Engineer: The target is a peptidase C39-like domain-containing protein from Gammaproteobacteria: MAVKKRPALQGELDGACGFYAIANGIHLLEPELALPEIFPIILQQYVFDGDPMGFVNGIARGSLKNTLSRTMALLNAEYEFYDPKTREQWQFTFSMPYWHNDKPRDRRDILDTLSLANHKEGRVIIQAYDYNDGEQEYSHWTVISKVTDEGLATWDSSKEVKCIPFDKIRVDSIQHSNIARPWNIRSADTFVLSRQPL

The starting binder is this nanobody: QVQLVESGGGVVQPGRSLRLSCAASGFIFDVILDGWYRQAPGKQRELVASIFLPNGSKNYADSVKGRFTISRDNSKNTMYLQMNSLKPEDTAVYYCAKIALDPSYRLKMYWGQGTQVTVSS

Predicted structure:
Amino acid sequence: MAVKKRPALQGELDGACGFYAIANGIHLLEPELALPEIFPIILQQYVFDGDPMGFVNGIARGSLKNTLSRTMALLNAEYEFYDPKTREQWQFTFSMPYWHNDKPRDRRDILDTLSLANHKEGRVIIQAYDYNDGEQEYSHWTVISKVTDEGLATWDSSKEVKCIPFDKIRVDSIQHSNIARPWNIRSADTFVLSRQPL
Amino acid sequence: QVQLVESGGGVVQPGRSLRLSCAASGFIFDVILDGWYRQAPGKQRELVASIFLPNGSKNYADSVKGRFTISRDNSKNTMYLQMNSLKPEDTAVYYCAKIALDPSYRLKMYWGQGTQVTVSS
């Protein structure tokens, strides 16, 4: 069984990045789940209550949460997953450590949380950010697969971004644009996906 | 080069009906969503109705529920929008759209050129 070694790419629909973030996150945790198997499931779970404009405008954090939750529940019910080394049975789970946007958060605390990403140890992060360097402006959902000395390594559905350098990151900044630090991490939109031993 | 072609638009009095059709001029791999959108002058394009093809789920804008029906004829690969009890606020250019998953698993959106629907007393 071939394991895909590159992230699924979203193509020309800029608003599709959230669907691919879910797909890439799940695939990184379980490489034997191929994109043709999981992508239709993700779309089915989205359309139960998701805004159909999400395919164009992007999906809201609540819809991403609900879609991810239902997708994982279906996968956990229909499949049995085993660690190839320990043979322990596991299931998909996720947490949202900053979901309630009710207090300021320290940049260091957020970066420590993002540094938990290590796909080889069964943890990845779906993360929203806003980018604005004064010339380009966009919002994006990405997957952080691990941390390197340079920054956050991403399994991104866009071909252009493979790493978000630490020295170019803001966290929960109210400043709309920043040439020096154009990546603004939205901490409330951090989803930590993991293998949970049974 | 795939084109979507709408038909069935026109000028009608309030309370009347129209049926819009949408046909594709070529092959679209693995269509997952059929939809009708509309744009009134000076307004943003909005979803009117959609079908999620894998399970047949339909969705409608609140402003058209109970009056409009989206459907497909699978044998003709044609999408329809039946618009009953038309109101002046339904006046817009109506676009059919398809979202497809290409063989490289990239989502693509295809738009028609649009057909004018005018509801006037």
């Amino acid at each position: 069984m071939a394991v895909k070694k590159r992230p699924a790419l979203q193509g020309e629909l800029d608003g599709a990045c959230g669907f691919y973030a879910i797909a890439n996150g799940i695939h990184l945790l379980e490489p034997e789940l191929a994109l043709p198997e999981i992508f239709p499931i993700i779309l089915q779970q989205y359309v139960f209550d998701g805004d159909p404009m999400g395919f164009v405008n992007g999906i809201a954090r609540g819809s991403l949460k609900n879609t991810l939750s239902r997708t994982m529940a279906l996968l956990n019910a229909e499949y049995e997953f085993y660690d190839p080394k320990t043979r322990e049975q596991w299931q998909f789970t996720f947490s949202m450590p900053y979901w309630h946007n009710d207090k300021p958060r320290d940049r260091r605390d957020i970066l420590d949380t993002l540094s938990l990403a290590n796909h080889k140890e069964g943890r990845v992060i779906i993360q929203a950010y806003d980018y604005n360097d004064g010339e380009q402006e966009y919002s994006h959902w990405t997957v952080i697969s691990k941390v390197t000395d340079e920054g956050l390594a991403t399994w991104d559905s866009s071909k252009e971004v493979k790493c978000i350098p630490f020295d170019k990151i803001r966290v929960d900044s109210i400043q709309h644009s920043n040439i020096a630090r154009p990546w603004n991490i939205r901490s409330a939109d951090t989803f930590v996906l993991s293998r949970q031993p049974l | 080069q795939v084109q979507l072609v709408e038909s069935g638009g026109g000028v009608v009095q309030p309370g009347r009906s129209l049926r819009l059709s949408c046909a594709a001029s070529g092959f679209i791999f693995d269509v997952i969503l059929d939809g009708w959108y509309r744009q009134a002058p000076g307004k943003q394009r909005e979803l009117v109705a959609s079908i999620f093809l894998p399970n047949g789920s339909k969705n409608y804008a609140d402003s058209v529920k109970g009056r409009f029906t989206i459907s497909r004829d699978n044998s003709k690969n044609t999408m329809y929008l039946q618009m009953n009890s038309l109101k002046p606020e339904d006046t817009a250019v109506y676009y059919c759209a398809k979202i497809a998953l290409d063989p490289s698993y990239r989502l693509k959106m295809y738009w028609g050129q649009g057909t004018q629907v005018t509801v006037s007393s």

Where do they meet?

Analyst: The site is mostly helical and hydrophobic, including target Tyr20, Phe39, Leu43, Val47, Pro52 and Phe55, with loops around Leu13 and Asp49. The nanobody engages it through CDR2, CDR3 and framework residues Tyr37 and Leu47. Numbering is sequential along each chain, with no antibody scheme. All structures and the effects of all swaps are computed predictions, not measurements.

Engineer: In CDR3, Tyr105 rests on target Leu35 and Pro36, and Leu107 on target Leu13, Ala16, Tyr20, Phe39 and Phe55. Both backbones hydrogen-bond to Tyr20. Would Tyr105Glu with Leu107Phe hurt the predicted grip?

Analyst: Yes, it is predicted to weaken binding, so the start remains the working design. The mutant has no reliable pose. A charge against hydrophobic residues is a plausible cause, but this pair cannot separate the swaps.

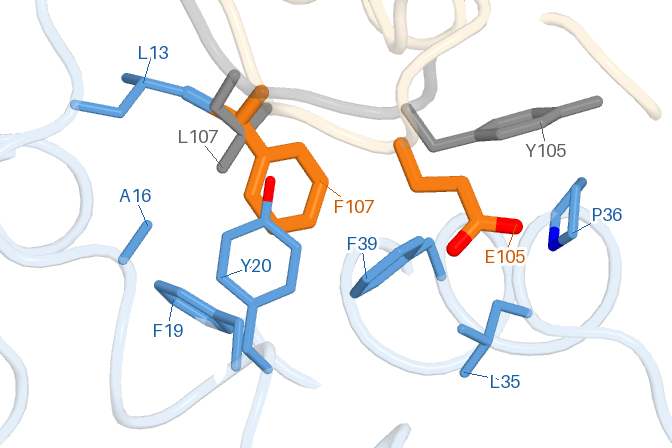
Tyr105Glu and Leu107Phe, with old side chains gray, new ones orange, and target residues including Tyr20, Leu35 and Phe39 blue. Throughout, dashed lines are the polar contacts of just the one model drawn; the text follows the consensus of the predictions, so the two can differ.

Engineer: Also in CDR3, Arg106 grazes target Leu9 and Tyr20, and Lys108 grazes target Leu13. Does the mutant with Arg106Phe and Lys108Arg hold on as well?

Analyst: No, it is expected to hold less well, and neither swap is kept. Its placement is uncertain, and such faint original contacts don't explain the loss.

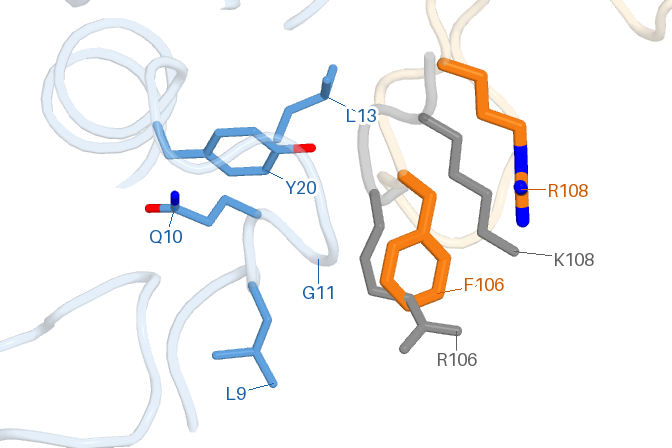
Arg106Phe and Lys108Arg near target Leu9, Gln10, Leu13 and Tyr20.

Engineer: What does Tyr105Lys alone do, replacing the ring that lies on target Leu35 and Pro36?

Analyst: It loosens the predicted interaction, so tyrosine stays. No dependable pose emerges, but a flexible, charged lysine probably covers that nonpolar surface less well than a ring.

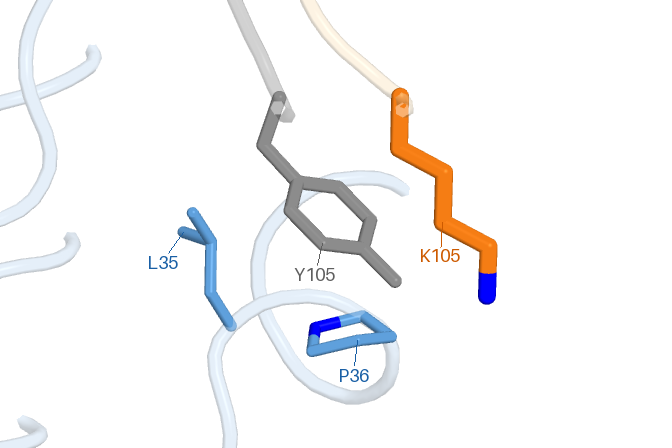
Tyr105Lys, laid onto the earlier design's pose, beside target Leu35 and Pro36.

Engineer: Would Lys108Met hurt the grip, given that the lysine only brushes target Leu13?

Analyst: No, predicted binding holds about steady, and the working design is unchanged. The methionine lies against target Glu12, where a nonpolar side chain presumably has little to gain.

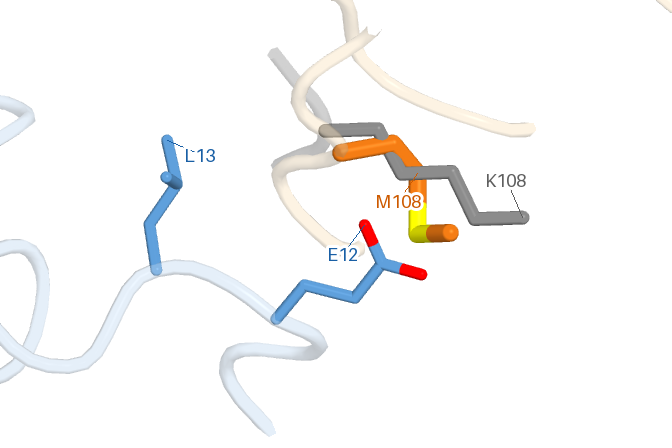
Lys108Met beside target Glu12 and Leu13.

Engineer: Ser57 in CDR2 has no lasting contact with the target. Does the Ser57Arg mutant hold on as well as before?

Analyst: Yes, and far better in the prediction, so it becomes the working design. Arg57 hydrogen-bonds to the backbone of target Val47, Phe48 and Gly50 and leans on Phe48 and Asp49. Arginine's length and multiple donors probably let it reach carbonyls that serine cannot. The pose also shifts: binder Phe52 moves from target Leu43 and Gln44 to Pro52 and Phe55, and binder Leu33 meets target Pro52.

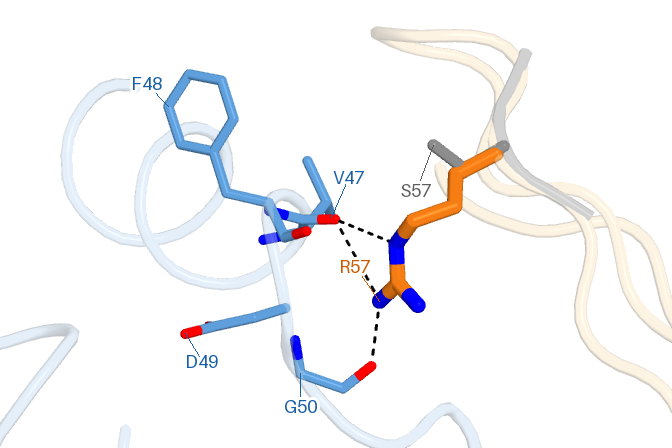
Ser57Arg, with the old binder laid onto the new pose, beside target Val47, Phe48, Asp49 and Gly50.

Engineer: Binder Leu107 now touches target Phe39, Leu43 and Phe55, and its CDR3 neighbor Met109 touches target Val56. What do Leu107Trp and Met109Leu do together?

Analyst: They greatly loosen the modelled interaction and are dropped. The mutant cannot be placed with confidence. Tryptophan may be too bulky here, though the swap at 109 could contribute.

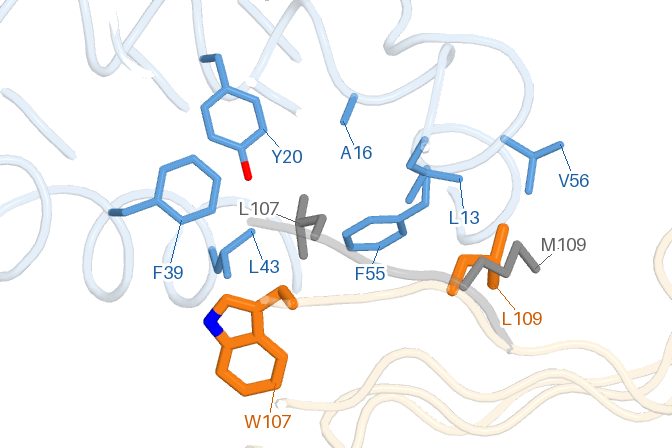
Leu107Trp and Met109Leu, laid onto the earlier design's pose, near target Phe39, Leu43, Phe55 and Val56.

Engineer: Leu53 in CDR2 makes no consistent target contact. Would Leu53Asn hurt the grip?

Analyst: Yes, computed binding weakens, so the swap is left out. Asparagine makes no steady contact either, and binder Arg106 gains one with target Gln10. The contacts don't account for the decline.

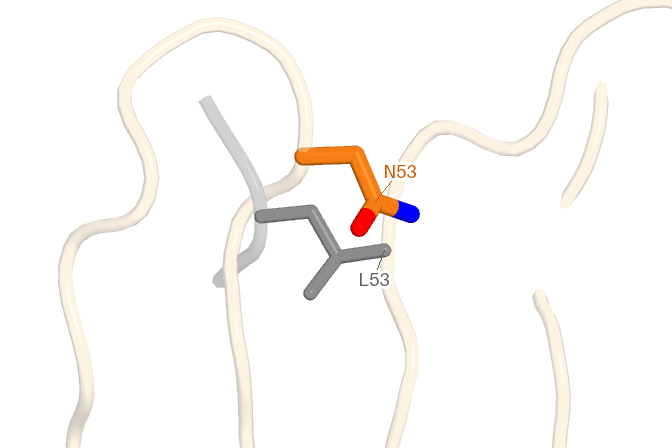
Leu53Asn, with no target residue close enough to draw.

Engineer: Take Leu53Asp at that same position, plus Pro54Ile next door, where proline touches target Val47. Does this mutant hold on as well?

Analyst: Yes, it is predicted to hold better, and both swaps join the working design. Asp53 still has no steady partner, while Ile54 spans target Leu43, Gln44 and Val47. CDR3 adjusts too, with Leu107 gaining a backbone hydrogen bond to target Gln10 but leaving Phe39. Wider coverage of the helix may explain the gain, although neither swap is tested alone.

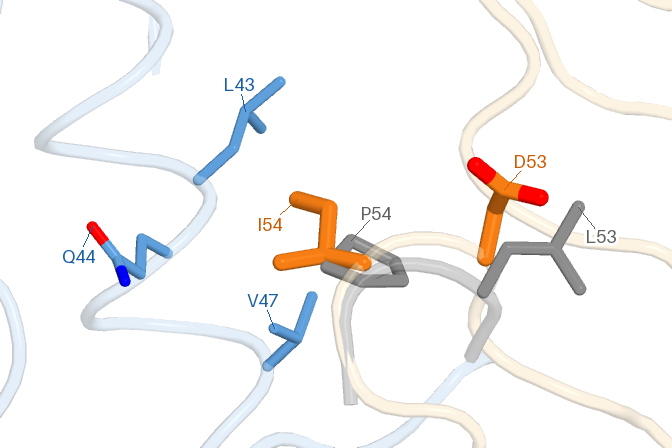
Leu53Asp and Pro54Ile, with target Leu43, Gln44 and Val47.

Engineer: Binder Leu107 now sits against target Leu13, Tyr20 and Phe55, with its backbone bonded to Gln10, Glu12 and Tyr20. What does Leu107Tyr do?

Analyst: It loosens the predicted interaction sharply, so leucine stays. There is no trustworthy pose, but tyrosine's hydroxyl may lack room or a bonding partner in this largely hydrophobic pocket.

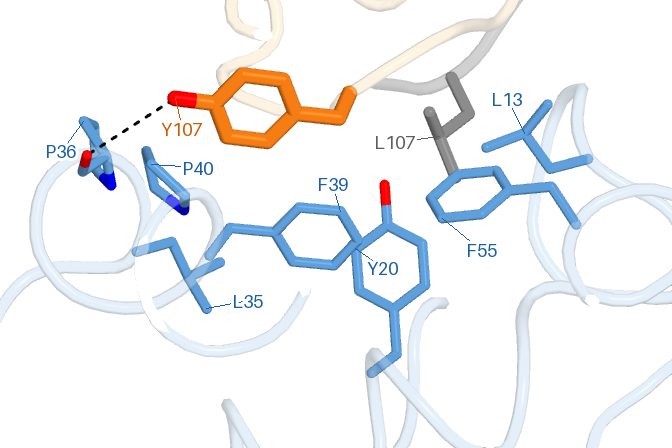
Leu107Tyr among target Leu13, Tyr20, Phe39 and Phe55.

Engineer: Ile32 in CDR1 contacts target Leu43 and Phe55. Would Ile32Leu hurt the grip?

Analyst: No, binding is expected to stay about level, and the working design keeps isoleucine. Leucine touches the same pair, so the two isomers seem to do the same job. Elsewhere, binder Met109 gains a backbone hydrogen bond to target Glu12, while binder Leu107 loses target Phe55.

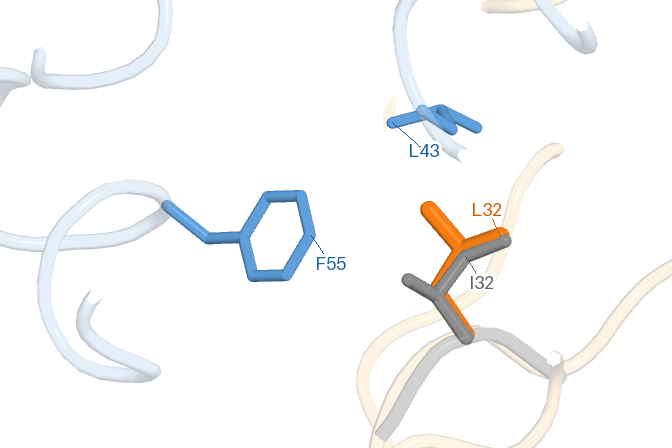
Ile32Leu beside target Leu43 and Phe55.

Engineer: Binder Ile54 lies across target Leu43, Gln44 and Val47. Does the Ile54Tyr mutant hold on as well?

Analyst: Yes, and even better as modelled, making it the working design. Tyrosine meets the same three residues, perhaps covering them more fully with its broad ring. In CDR3, Leu101 gains target Leu43 and Leu107 regains target Phe39, while a few contacts lapse, including the bond to target Gln10.

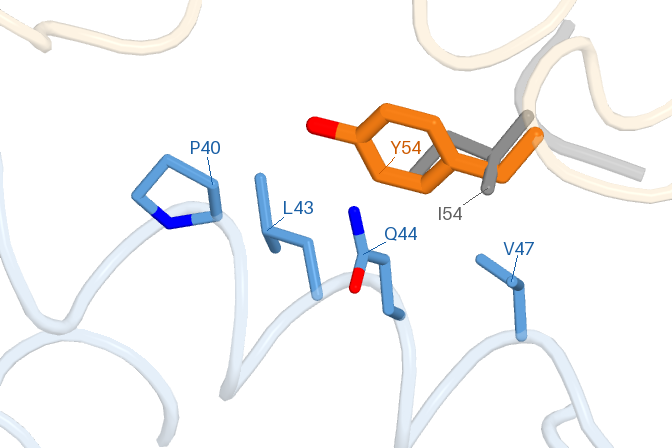
Ile54Tyr beside target Pro40, Leu43, Gln44 and Val47.

Engineer: With binder Tyr54 on that patch and Tyr105 on target Leu35, Pro36 and Pro40, what does Tyr54Leu plus Tyr105Trp do?

Analyst: It loosens the computed interaction, so both tyrosines stay. Leu54 keeps the same partners, and Trp105 even adds target Phe39. Losing the ring at 54 or fitting a larger one at 105 could be responsible, since touching more residues need not mean fitting better.

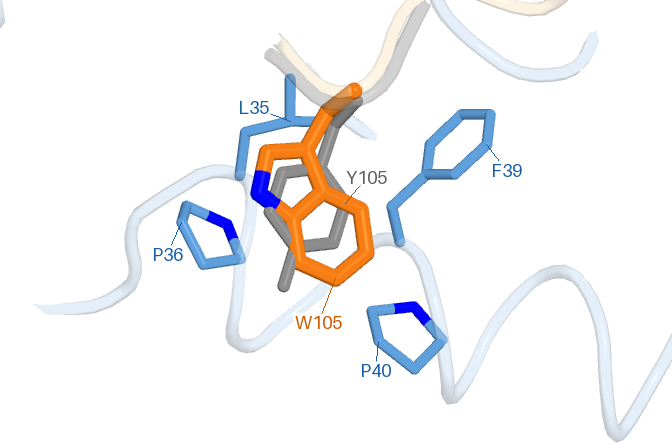
Tyr105Trp beside target Leu35, Pro36, Phe39 and Pro40.

Engineer: Ile99 in CDR3 touches target Phe55. Would Ile99Val hurt the grip when paired with Tyr105Asp, which replaces the ring on target Leu35, Pro36 and Pro40?

Analyst: Yes, predicted binding is far weaker, and neither is kept. Val99 still reaches Phe55. Asp105 keeps its backbone bond to target Tyr20 but loses Pro40, while other binder residues gain contacts around target Pro52, Met53 and Phe55. A short, charged side chain probably suits the patch under 105 poorly, echoing the glutamate and lysine mutants, though valine may share the blame.

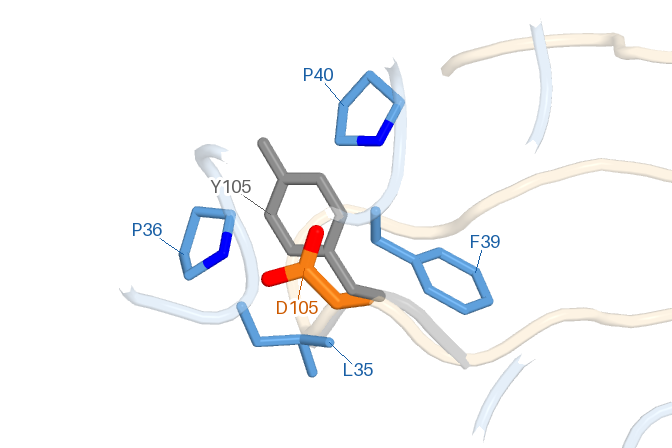
Tyr105Asp beside target Leu35, Pro36, Phe39 and Pro40.

Engineer: Binder Arg57 bonds to the backbone of target Val47, Phe48 and Gly50 and touches Asp49. Does the Arg57Tyr mutant hold on as well?

Analyst: No, it is predicted to hold far less well, so arginine stays. Tyr57 finds no stable contact, and binder Tyr54 and Asn55 both lose target Val47. This suggests that arginine's hydrogen bonds anchor the surrounding stretch of CDR2.

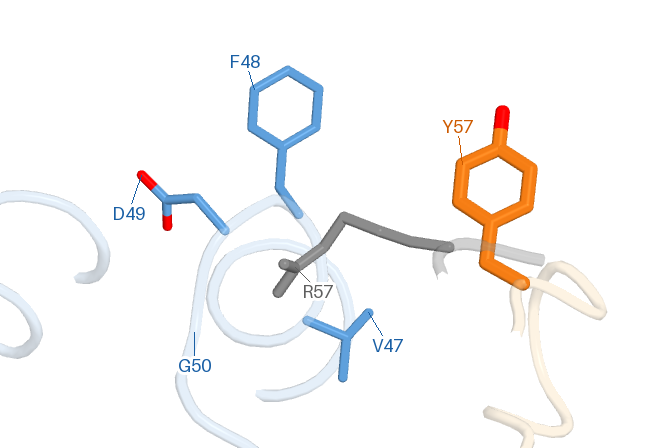
Arg57Tyr beside target Val47, Phe48, Asp49 and Gly50.

Engineer: Binder Leu107 currently touches target Phe39 and Phe55, with its backbone bonded to Tyr20. What does Leu107Phe do alone?

Analyst: Nothing notable; the predicted interaction holds, and the working design keeps leucine. Phenylalanine additionally contacts target Leu13, Ala16, Phe19 and Leu43, its backbone bonds to Gln10 and Glu12 instead of Tyr20, and binder Lys108 forms a salt bridge with Glu12, all without clear benefit. This tolerance implicates the hydroxyl in Leu107Tyr. It also points toward Tyr105Glu in the first mutant, though the background differs.

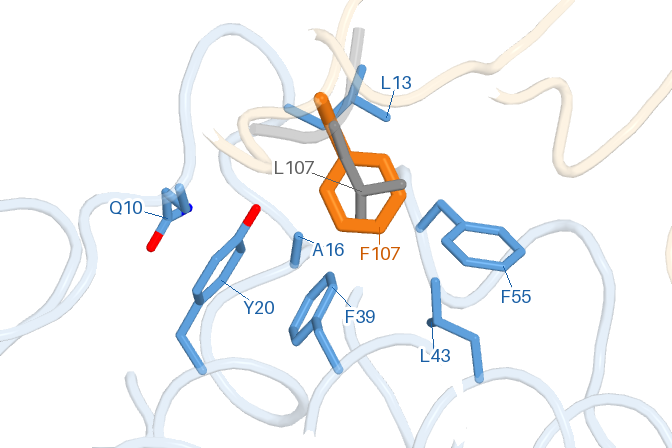
Leu107Phe among target Gln10, Leu13, Tyr20, Phe39 and Phe55.

Engineer: Which design comes out best overall?

Analyst: The one carrying Leu53Asp, Pro54Tyr and Ser57Arg. It has a confidently modelled interface and is predicted to bind far better than the start: QVQLVESGGGVVQPGRSLRLSCAASGFIFDVILDGWYRQAPGKQRELVASIFDYNGRKNYADSVKGRFTISRDNSKNTMYLQMNSLKPEDTAVYYCAKIALDPSYRLKMYWGQGTQVTVSS

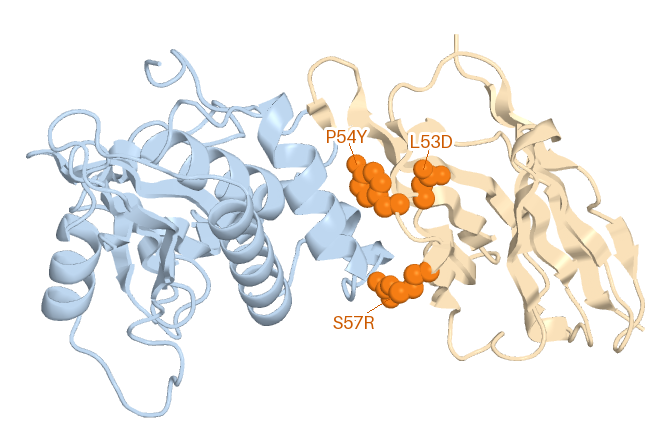
The final complex, with the target pale blue, the binder pale orange, and side chains that differ from the start as orange spheres.

Engineer: What does this target want from a binder?

Analyst: The predictions favor broad hydrophobic coverage with a polar anchor. In CDR2, that means arginine at 57, bonding to the target backbone around Val47 to Gly50, and a large side chain at 54, where tyrosine beats isoleucine. Asp53 comes along without evidence of its own benefit.

In CDR3, they favor tyrosine at 105 over target Leu35, Pro36 and Pro40, and leucine or phenylalanine at 107 against target Phe39 and Phe55. Binder Phe52, Ile99, Leu101 and either isoleucine or leucine at 32 extend the nonpolar face.

They argue against charge at 105 and tyrosine at 57 or 107. Tryptophan at 105 or 107 also looks unfavorable, though each appears only alongside another swap.